# A nanobody against an ArsR-type helix-turn-helix protein

A methionine near the end of a helix marked the site on the target, an HTH arsR-type domain-containing protein from Oscillospiraceae. It offered the starting nanobody both a flexible, nonpolar side chain to rest against and a backbone to pair with.

Target sequence: MANPAKDAAALCALLANENRMVILCHLMTGPMNVGQLHKRLKGITQSALSQHLTLLRANRIVECDKQGQSMVYKIVDQRAIRLIETVEEIFLLKAAAGMPPDGETNERK

Starting nanobody (VHH) sequence: EVQLVESGGGLVQPGGSLRLSCAASGFTVSSYAMAWFRQAPGKEREGVSGISSLYGSTYYADSVKGRFTISSDNAKNTVYLQMNSLRPEDTAVYYCARGYRSPDYWNRPSEMLYWGKGTLVTVSS

This is the structural model for those sequences.
């Protein structure tokens, strides 16, 4: 009980930040590098964005892999995925549905 | 809990047809890229077909174009793969997978977030 409650509180604490919530919502669309994420976040420096990504990676919410010359982040924690889906359902309600990521590096088929 | 349950596999003669189904629960199939993969014995898992209702697009591996058709019934939360003109090289375990919302990585196994358990398709005389 103590470990599950501590883990739950830690996960909730990671999501309790406006910028981290927005980062995770964008990563639900697909993997992105820092530049792609920075384009989608207003009022945040790339350095501050990198600090959020470092925190999320340290807690294994996201992972990054090298693709070509950039580090591409993707959400990997199934608990976080489920919580973000719920948040999107409750608060964002299809308003952003159908907005593809800026897909400048991806093939079509 | 997210679940993907494939069905419709079996033994069929060359030139025959099968329709695979992937019943999804715990999420809405029309909100995510959905894909079929297959893995033959001794080979790596490969993308067969993908669909995105959100982007209005379908995708096919070259080896199946013209023979296979992917579709979805969003009211039933189910994705289908109609396989016609089956050949022995189509023999494999077929997997349903859910990716991200964007279909850009429909054929990349490492980019799939959830997998079904698979259904066996055997094409032989």
């Amino acid at each position: 009980m103590a470990n599950p409650a501590k883990d739950a509180a830690a996960l909730c604490a990671l999501l309790a930040n406006e910028n981290r919530m927005v980062i995770l919502c964008h990563l639900m669309t697909g993997p992105m590098n820092v530049g792609q994420l920075h384009k989608r976040l207003k009022g945040i420096t790339q350095s501050a964005l990198s600090q959020h990504l470092t925190l999320l990676r340290a807690n294994r919410i996201v992972e990054c892999d090298k693709q070509g010359q950039s580090m591409v982040y993707k959400i990997v924690d199934q608990r976080a995925i489920r919580l973000i889906e719920t948040v999107e359902e409750i608060f964002l309600l299809k308003a952003a549905a159908g907005m593809p990521p800026d897909g400048e590096t991806n093939e079509r088929k | 809990e997210v679940q993907l349950v494939e069905s419709g596999g079996g033994l069929v003669q060359p030139g025959g047809s099968l329709r695979l189904s992937c019943a999804a629960s715990g999420f809405t199939v029309s909100s995510y890229a959905m894909a079929w993969f297959r893995q033959a014995p001794g080979k790596e898992r490969e993308g067969v077909s993908g669909i995105s209702s959100l982007y209005g697009s379908t995708y096919y591996a070259d080896s199946v174009k013209g023979r296979f058709t992917i579709s979805s019934d969003n009211a039933k939360n189910t994705v289908y793969l109609q396989m016609n003109s089956l050949r022995p090289e189509d023999t494999a375990v077929y997997y349903c997978a859910r990716g991200y919302r964007s279909p850009d990585y429909w054929n990349r196994p490492s980019e799939m977030l959830y997998w079904g358990k698979g259904t066996l398709v055997t094409v032989s005389s």

All structures and effects on binding described here came from computation, not experiment. Residues are numbered sequentially along each chain, without an antibody numbering scheme. Each variant was made from the running best and compared with it.

## CDR3 at the helix end

Y100F, in the binder's CDR3, was predicted to be deleterious. Binder Tyr100 had lain against target Thr29, Gly30 and Pro31, where the helix gave way to a loop. Phenylalanine kept the ring, yet the variant could not be placed reliably on the target. This suggested a role for the hydroxyl, although the starting contacts showed none.

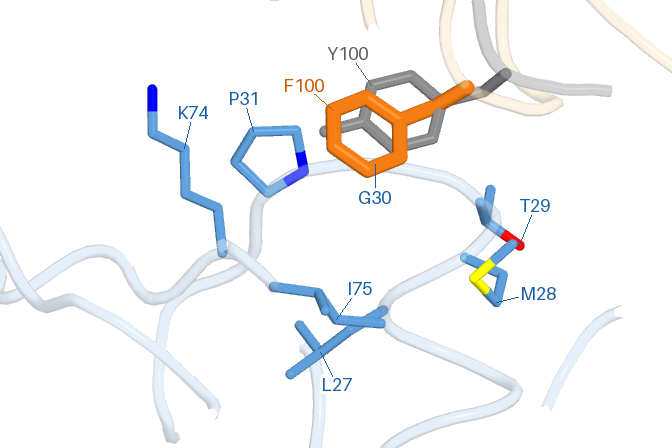
Y100F is shown near target Thr29, Gly30 and Pro31, with the old side chain in gray, the new one in orange and target residues in blue. These views use one predicted model apiece and draw its polar contacts as dashes; the discussion ignores those that don't recur across predictions.

R101K+Y114W, both in CDR3, improved predicted binding and became the running best. Like the arginine before it, binder Lys101 paired its backbone with that of target Met28, rested against Met28 and Thr29, and formed a salt bridge with Glu88. At binder position 114, tyrosine had contacted target Gln78 and Ile81 and hydrogen-bonded to Gln78, whereas tryptophan lay against Gln78 and Arg82 without that bond. The broader ring may have covered this helix better, but neither change was tested alone.

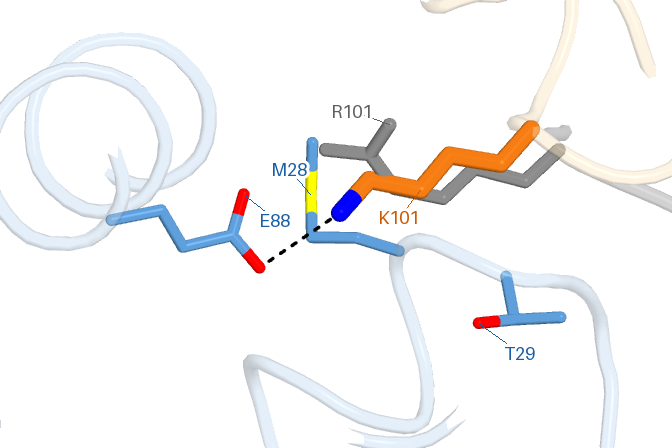
R101K is shown with target Met28, Thr29 and Glu88.

Y100T+S102P was predicted to be severely damaging. In the running best, binder Tyr100 covered target Met28 through Pro31, and binder Ser102 shared a backbone hydrogen bond with target Thr29. The variant had no dependable placement. Threonine offered much less surface than a ring, and proline lacked an amide hydrogen and restricted the backbone, so either could have been responsible.

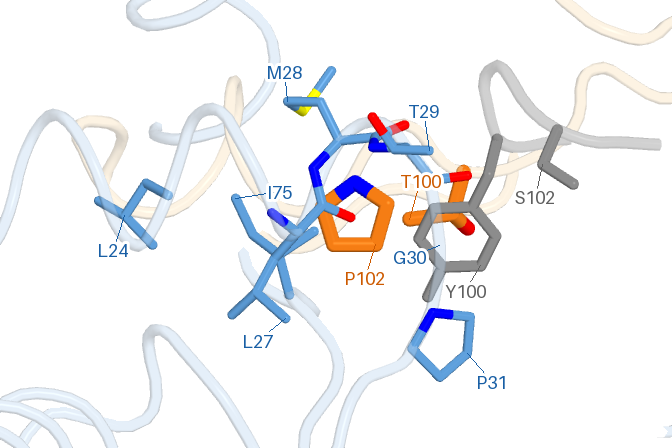
Y100T+S102P is laid onto the earlier design's pose beside target Met28, Thr29, Gly30 and Pro31.

## CDR2 and the neighbouring CDR3 contacts

Y55T, in CDR2, made the nanobody far less likely to bind, by the model. Binder Tyr55 had only grazed target Thr29, Gly98 and Met99, yet with threonine the arrangement of the complex became uncertain. Such light contacts did not explain so large a loss.

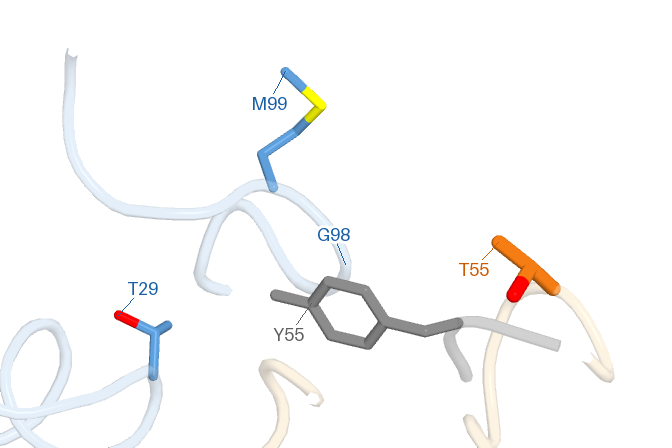
Y55T is shown near target Thr29, Gly98 and Met99.

With Y55F, predicted binding was greatly reduced. Removing just the hydroxyl from the ring near target Thr29, Gly98 and Met99 left the binder without a well-defined position. An aromatic ring alone was apparently insufficient here.

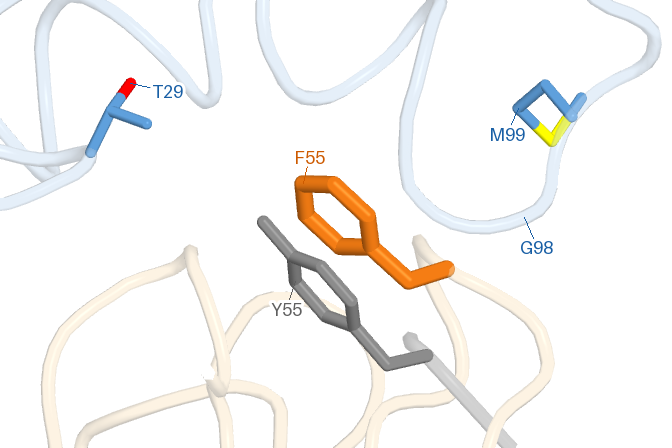
Y55F appears alongside target Thr29, Gly98 and Met99.

The CDR3 pair K101L+S102Y was predicted to be very harmful. Binder Lys101 and Ser102 had paired with the backbone of target Met28 and Thr29, while the lysine's charge met target Glu88. No reliable complex emerged for the variant. Leucine could not form the salt bridge, and tyrosine may have crowded the paired backbones, but the two effects could not be separated.

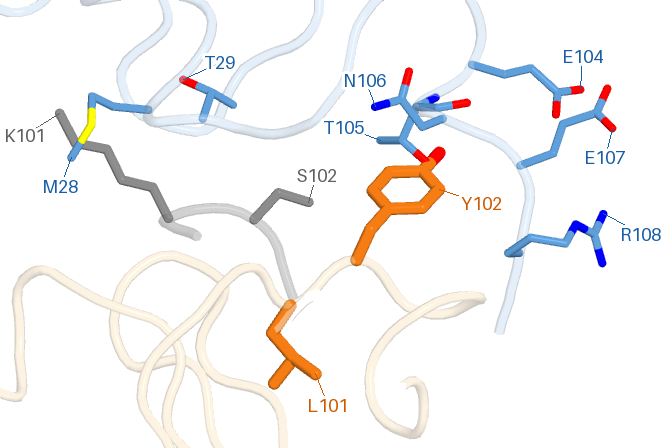
K101L+S102Y is overlaid on the earlier design's pose, with target residues including Met28 and Thr29.

Y100I was predicted to be strongly deleterious. The binder's tyrosine had spread across target Met28 through Pro31, and with isoleucine the model could not settle on a binding mode. Nonpolar character alone seemed inadequate, perhaps because a branched side chain could not lie over glycine and proline as a flat ring could.

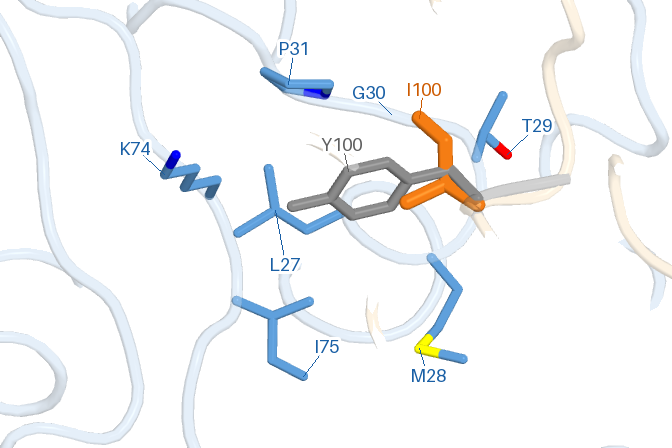
Y100I is laid onto the earlier design's pose near target Met28 through Pro31.

Y100Q sharply reduced predicted binding. Glutamine put a flexible, polar side chain where the binder's ring had met target Gly30 and Pro31, and its own contacts could not be assigned with confidence. Hydrogen-bonding capacity without the ring appeared to be a poor substitute as well.

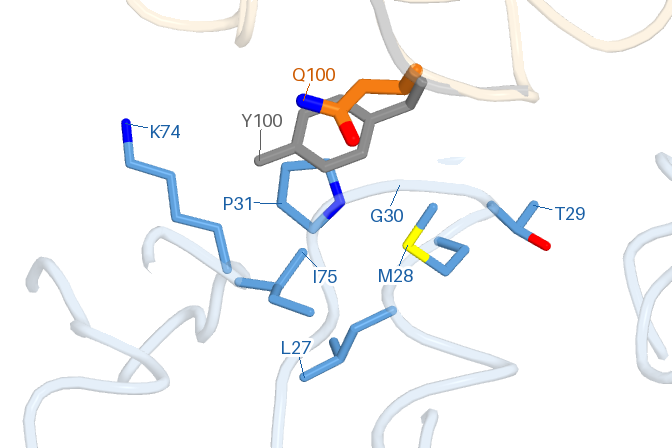
Y100Q is superimposed on the earlier design's pose beside target Gly30, Pro31 and Ile75.

R98S+W106Y, both in CDR3, was predicted to be highly damaging. Binder Arg98 had formed a salt bridge with target Glu85, whereas binder Trp106 had made no persistent contact with the target. The variant's position was unresolved. Losing the charge pair was a plausible cause, although the tryptophan might also have supported the loop's shape.

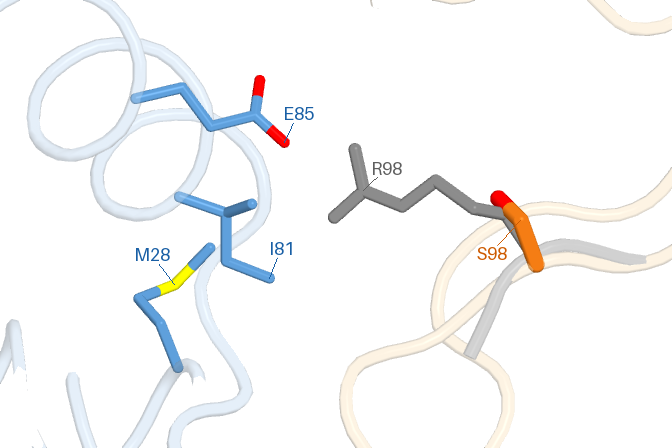
R98S is laid onto the earlier design's pose with target Met28, Ile81 and Glu85.

Y55S left the nanobody much less likely to bind, according to the model. Serine kept a hydroxyl but held it close to the binder's backbone, without the ring that had brushed target Thr29, Gly98 and Met99. No trustworthy placement resulted. Taken with Y55F, this suggested that ring and hydroxyl were needed together.

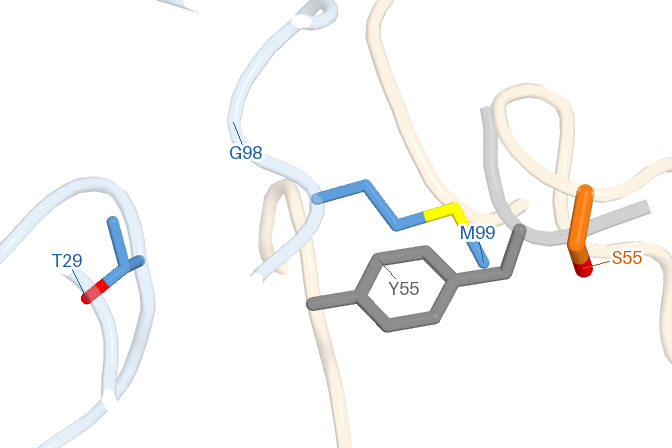
Y55S is shown beside target Thr29, Gly98 and Met99.

## Tyrosines across the binding loops

In CDR1, Y32Q was predicted to be very harmful. Binder Tyr32 had rested against target Met28 and Glu85 and hydrogen-bonded to the glutamate, linking two helical segments. With glutamine, the complex was poorly defined. An amide could in principle donate a hydrogen bond, but it probably lacked the ring's reach and packing surface.

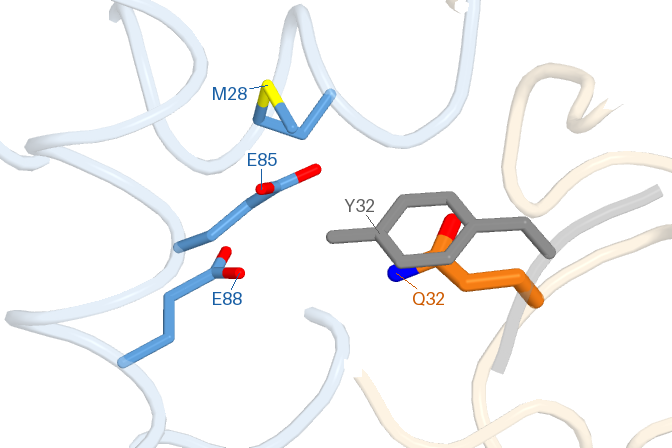
Y32Q is shown with target Met28, Glu85 and Glu88.

Y32F reduced predicted binding, though less severely. Binder Phe32 still lay against target Met28 and Glu85 but could not hydrogen-bond to the carboxylate. A new bond elsewhere, between binder Trp114 and target Gln78, did not make up the difference. The two variants at position 32 suggested that the ring helped seat the binder and the hydroxyl added a useful polar contact.

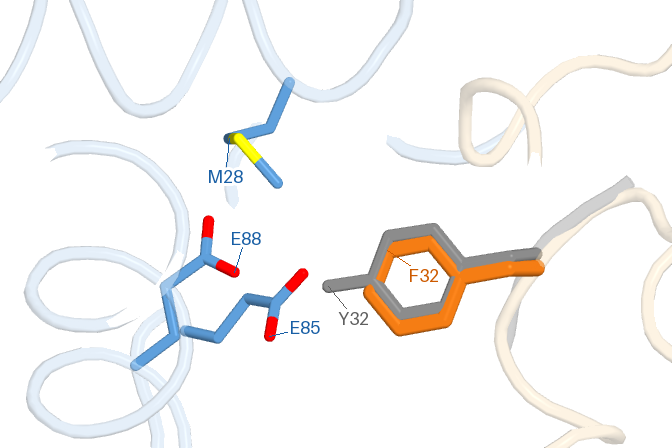
Y32F appears beside target Met28, Glu85 and Glu88.

Y100S was predicted to be severely deleterious. Serine removed most of the side chain that had covered target Met28 through Pro31, and the binder could no longer be positioned with assurance. Every nonaromatic replacement here fared worse than phenylalanine had, consistent with an important role for the ring.

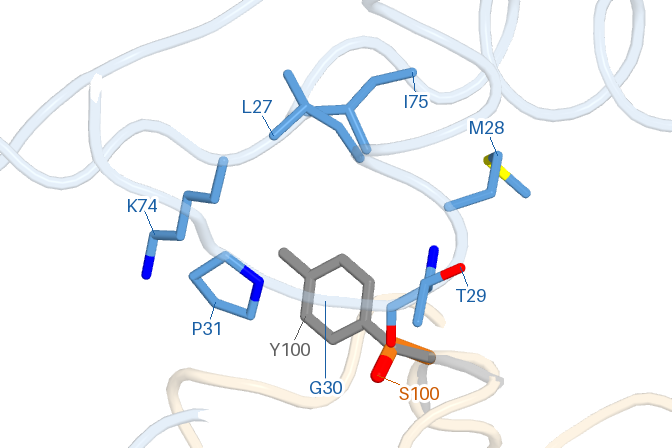
Y100S is overlaid on the earlier design's pose near target Met28 through Pro31.

Predicted binding was greatly reduced by Y55D. A short, charged side chain replaced the binder tyrosine that had skimmed target Thr29, Gly98 and Met99, and no convincing complex was found. Since chemically diverse replacements all fared badly, Tyr55 may have helped organize the binder's own loops, though its target contacts could not establish this.

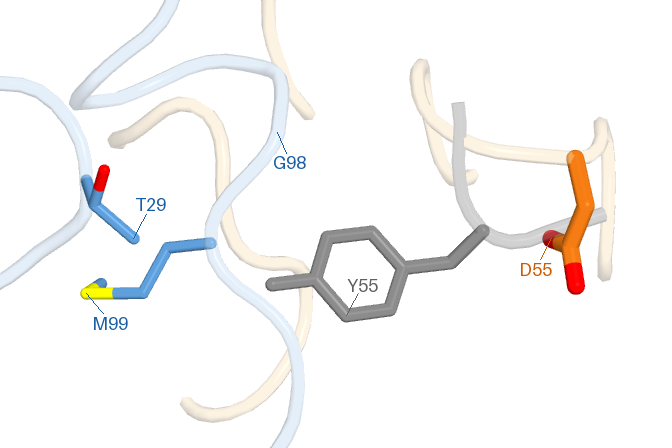
Y55D is shown near target Thr29, Gly98 and Met99.

## The target's strands and the rim of the site

E111M, in CDR3, was predicted to be strongly beneficial and joined R101K+Y114W in the running best. Binder Glu111 had formed a salt bridge with target Lys74. Methionine instead nestled against target Pro31 and the strand residues Gln67 and Lys74. An exposed salt bridge often gains little over contact with water, so a flexible, nonpolar chain may have suited the proline ring and the lysine's hydrocarbon stem better.

Other contacts shifted too. Binder Tyr100 exchanged its contact with target Thr29 for one with Ile75 and hydrogen-bonded to that residue's backbone, while binder Lys101 gained a backbone bond to target Thr29. Some of the predicted benefit may have come from these adjustments.

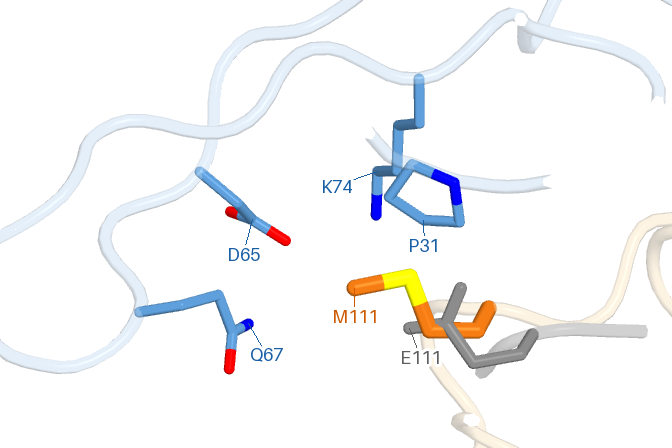
E111M is shown among target Pro31, Asp65, Gln67 and Lys74.

Y105V, also in CDR3, was predicted to be highly damaging. Binder Tyr105 had leaned on target Pro31 and Gln67, which the shorter valine scarcely reached. Binder Tyr100 also lost its packing against target Ile75 and returned to Thr29. The large ring at position 105 thus seemed to complete the cluster around the target proline.

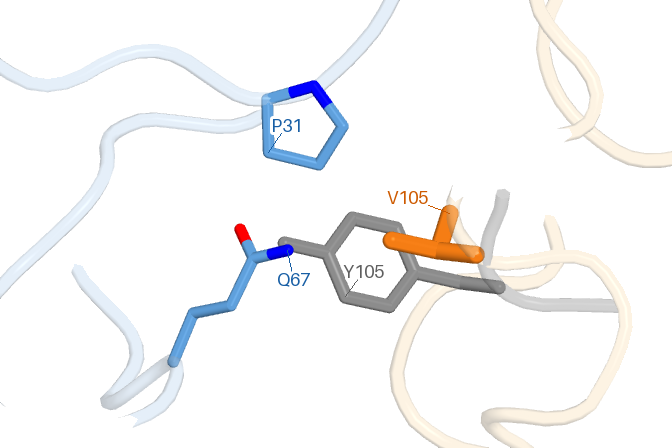
Y105V is shown with target Pro31 and Gln67.

R98L+L113F, at the two ends of CDR3, made binding far less likely in the model. Binder Arg98 had paired with target Glu85, while binder Leu113 had touched target Ile81 and bonded through its backbone to Gln78. The variant could not be placed reliably. Both variants that removed Arg98 fared badly, which pointed to the salt bridge, but each carried a second change, and here the bulkier phenylalanine might have fitted poorly.

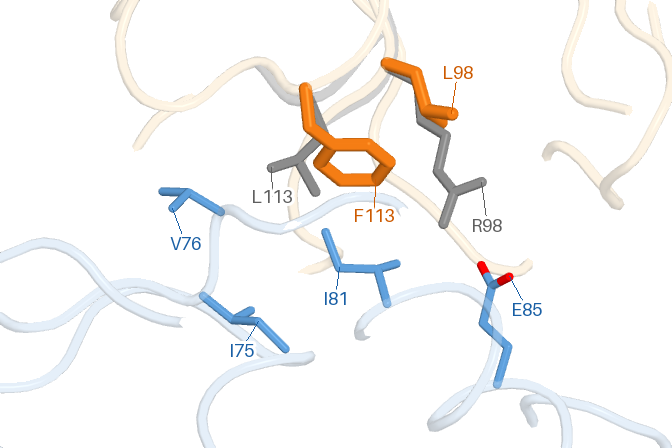
R98L+L113F is laid onto the earlier design's pose near target Ile75, Val76, Ile81 and Glu85.

S31V, in CDR1, was predicted to be advantageous and was carried forward. Neither serine nor valine at this binder position made lasting contact with the target, so the contacts did not explain the gain. The branched side chain may have steadied the loop beside binder Tyr32.

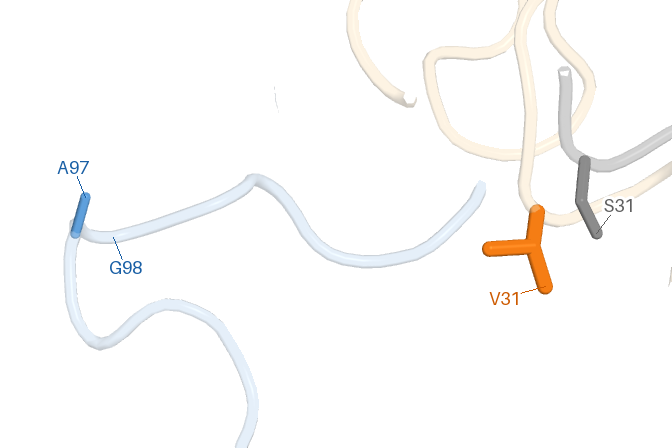
S31V is shown with target Ala97 and Gly98.

## The interface as a whole

The best design overall carried S31V+R101K+E111M+Y114W. Its predicted binding was greatly improved over the start, and its interface was modelled with confidence.

Final nanobody sequence: EVQLVESGGGLVQPGGSLRLSCAASGFTVSVYAMAWFRQAPGKEREGVSGISSLYGSTYYADSVKGRFTISSDNAKNTVYLQMNSLRPEDTAVYYCARGYKSPDYWNRPSMMLWWGKGTLVTVSS

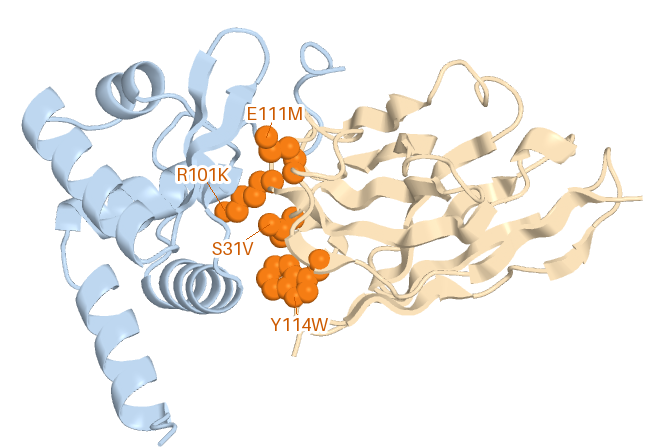
The final complex is shown with the target in pale blue, the binder in pale orange and the side chains changed by S31V+R101K+E111M+Y114W as orange spheres.

The predictions favored a binder that surrounded target Pro31 with large side chains: tyrosine at 100, whose hydroxyl could reach the backbone of target Ile75, tyrosine at 105, and methionine in preference to glutamate at 111. Binder positions 101 and 102 paired with the backbone of target Met28 and Thr29, while binder Tyr32 supplied a ring for target Met28 and a hydroxyl for Glu85.

The favored designs also kept positive charges at binder positions 98 and 101, opposite target Glu85 and Glu88, and placed binder Leu113 and Trp114 along the target helix bearing Gln78 and Ile81, although these positions were tested only in paired changes. At the rim, the predictions preferred binder Val31 and Tyr55 despite little or no direct contact. The changes to avoid were shrinking the tyrosines at 32, 55, 100 or 105, removing the hydroxyl at 32, 55 or 100, and, less certainly, neutralizing either positive charge or putting proline or a bulky ring at 102.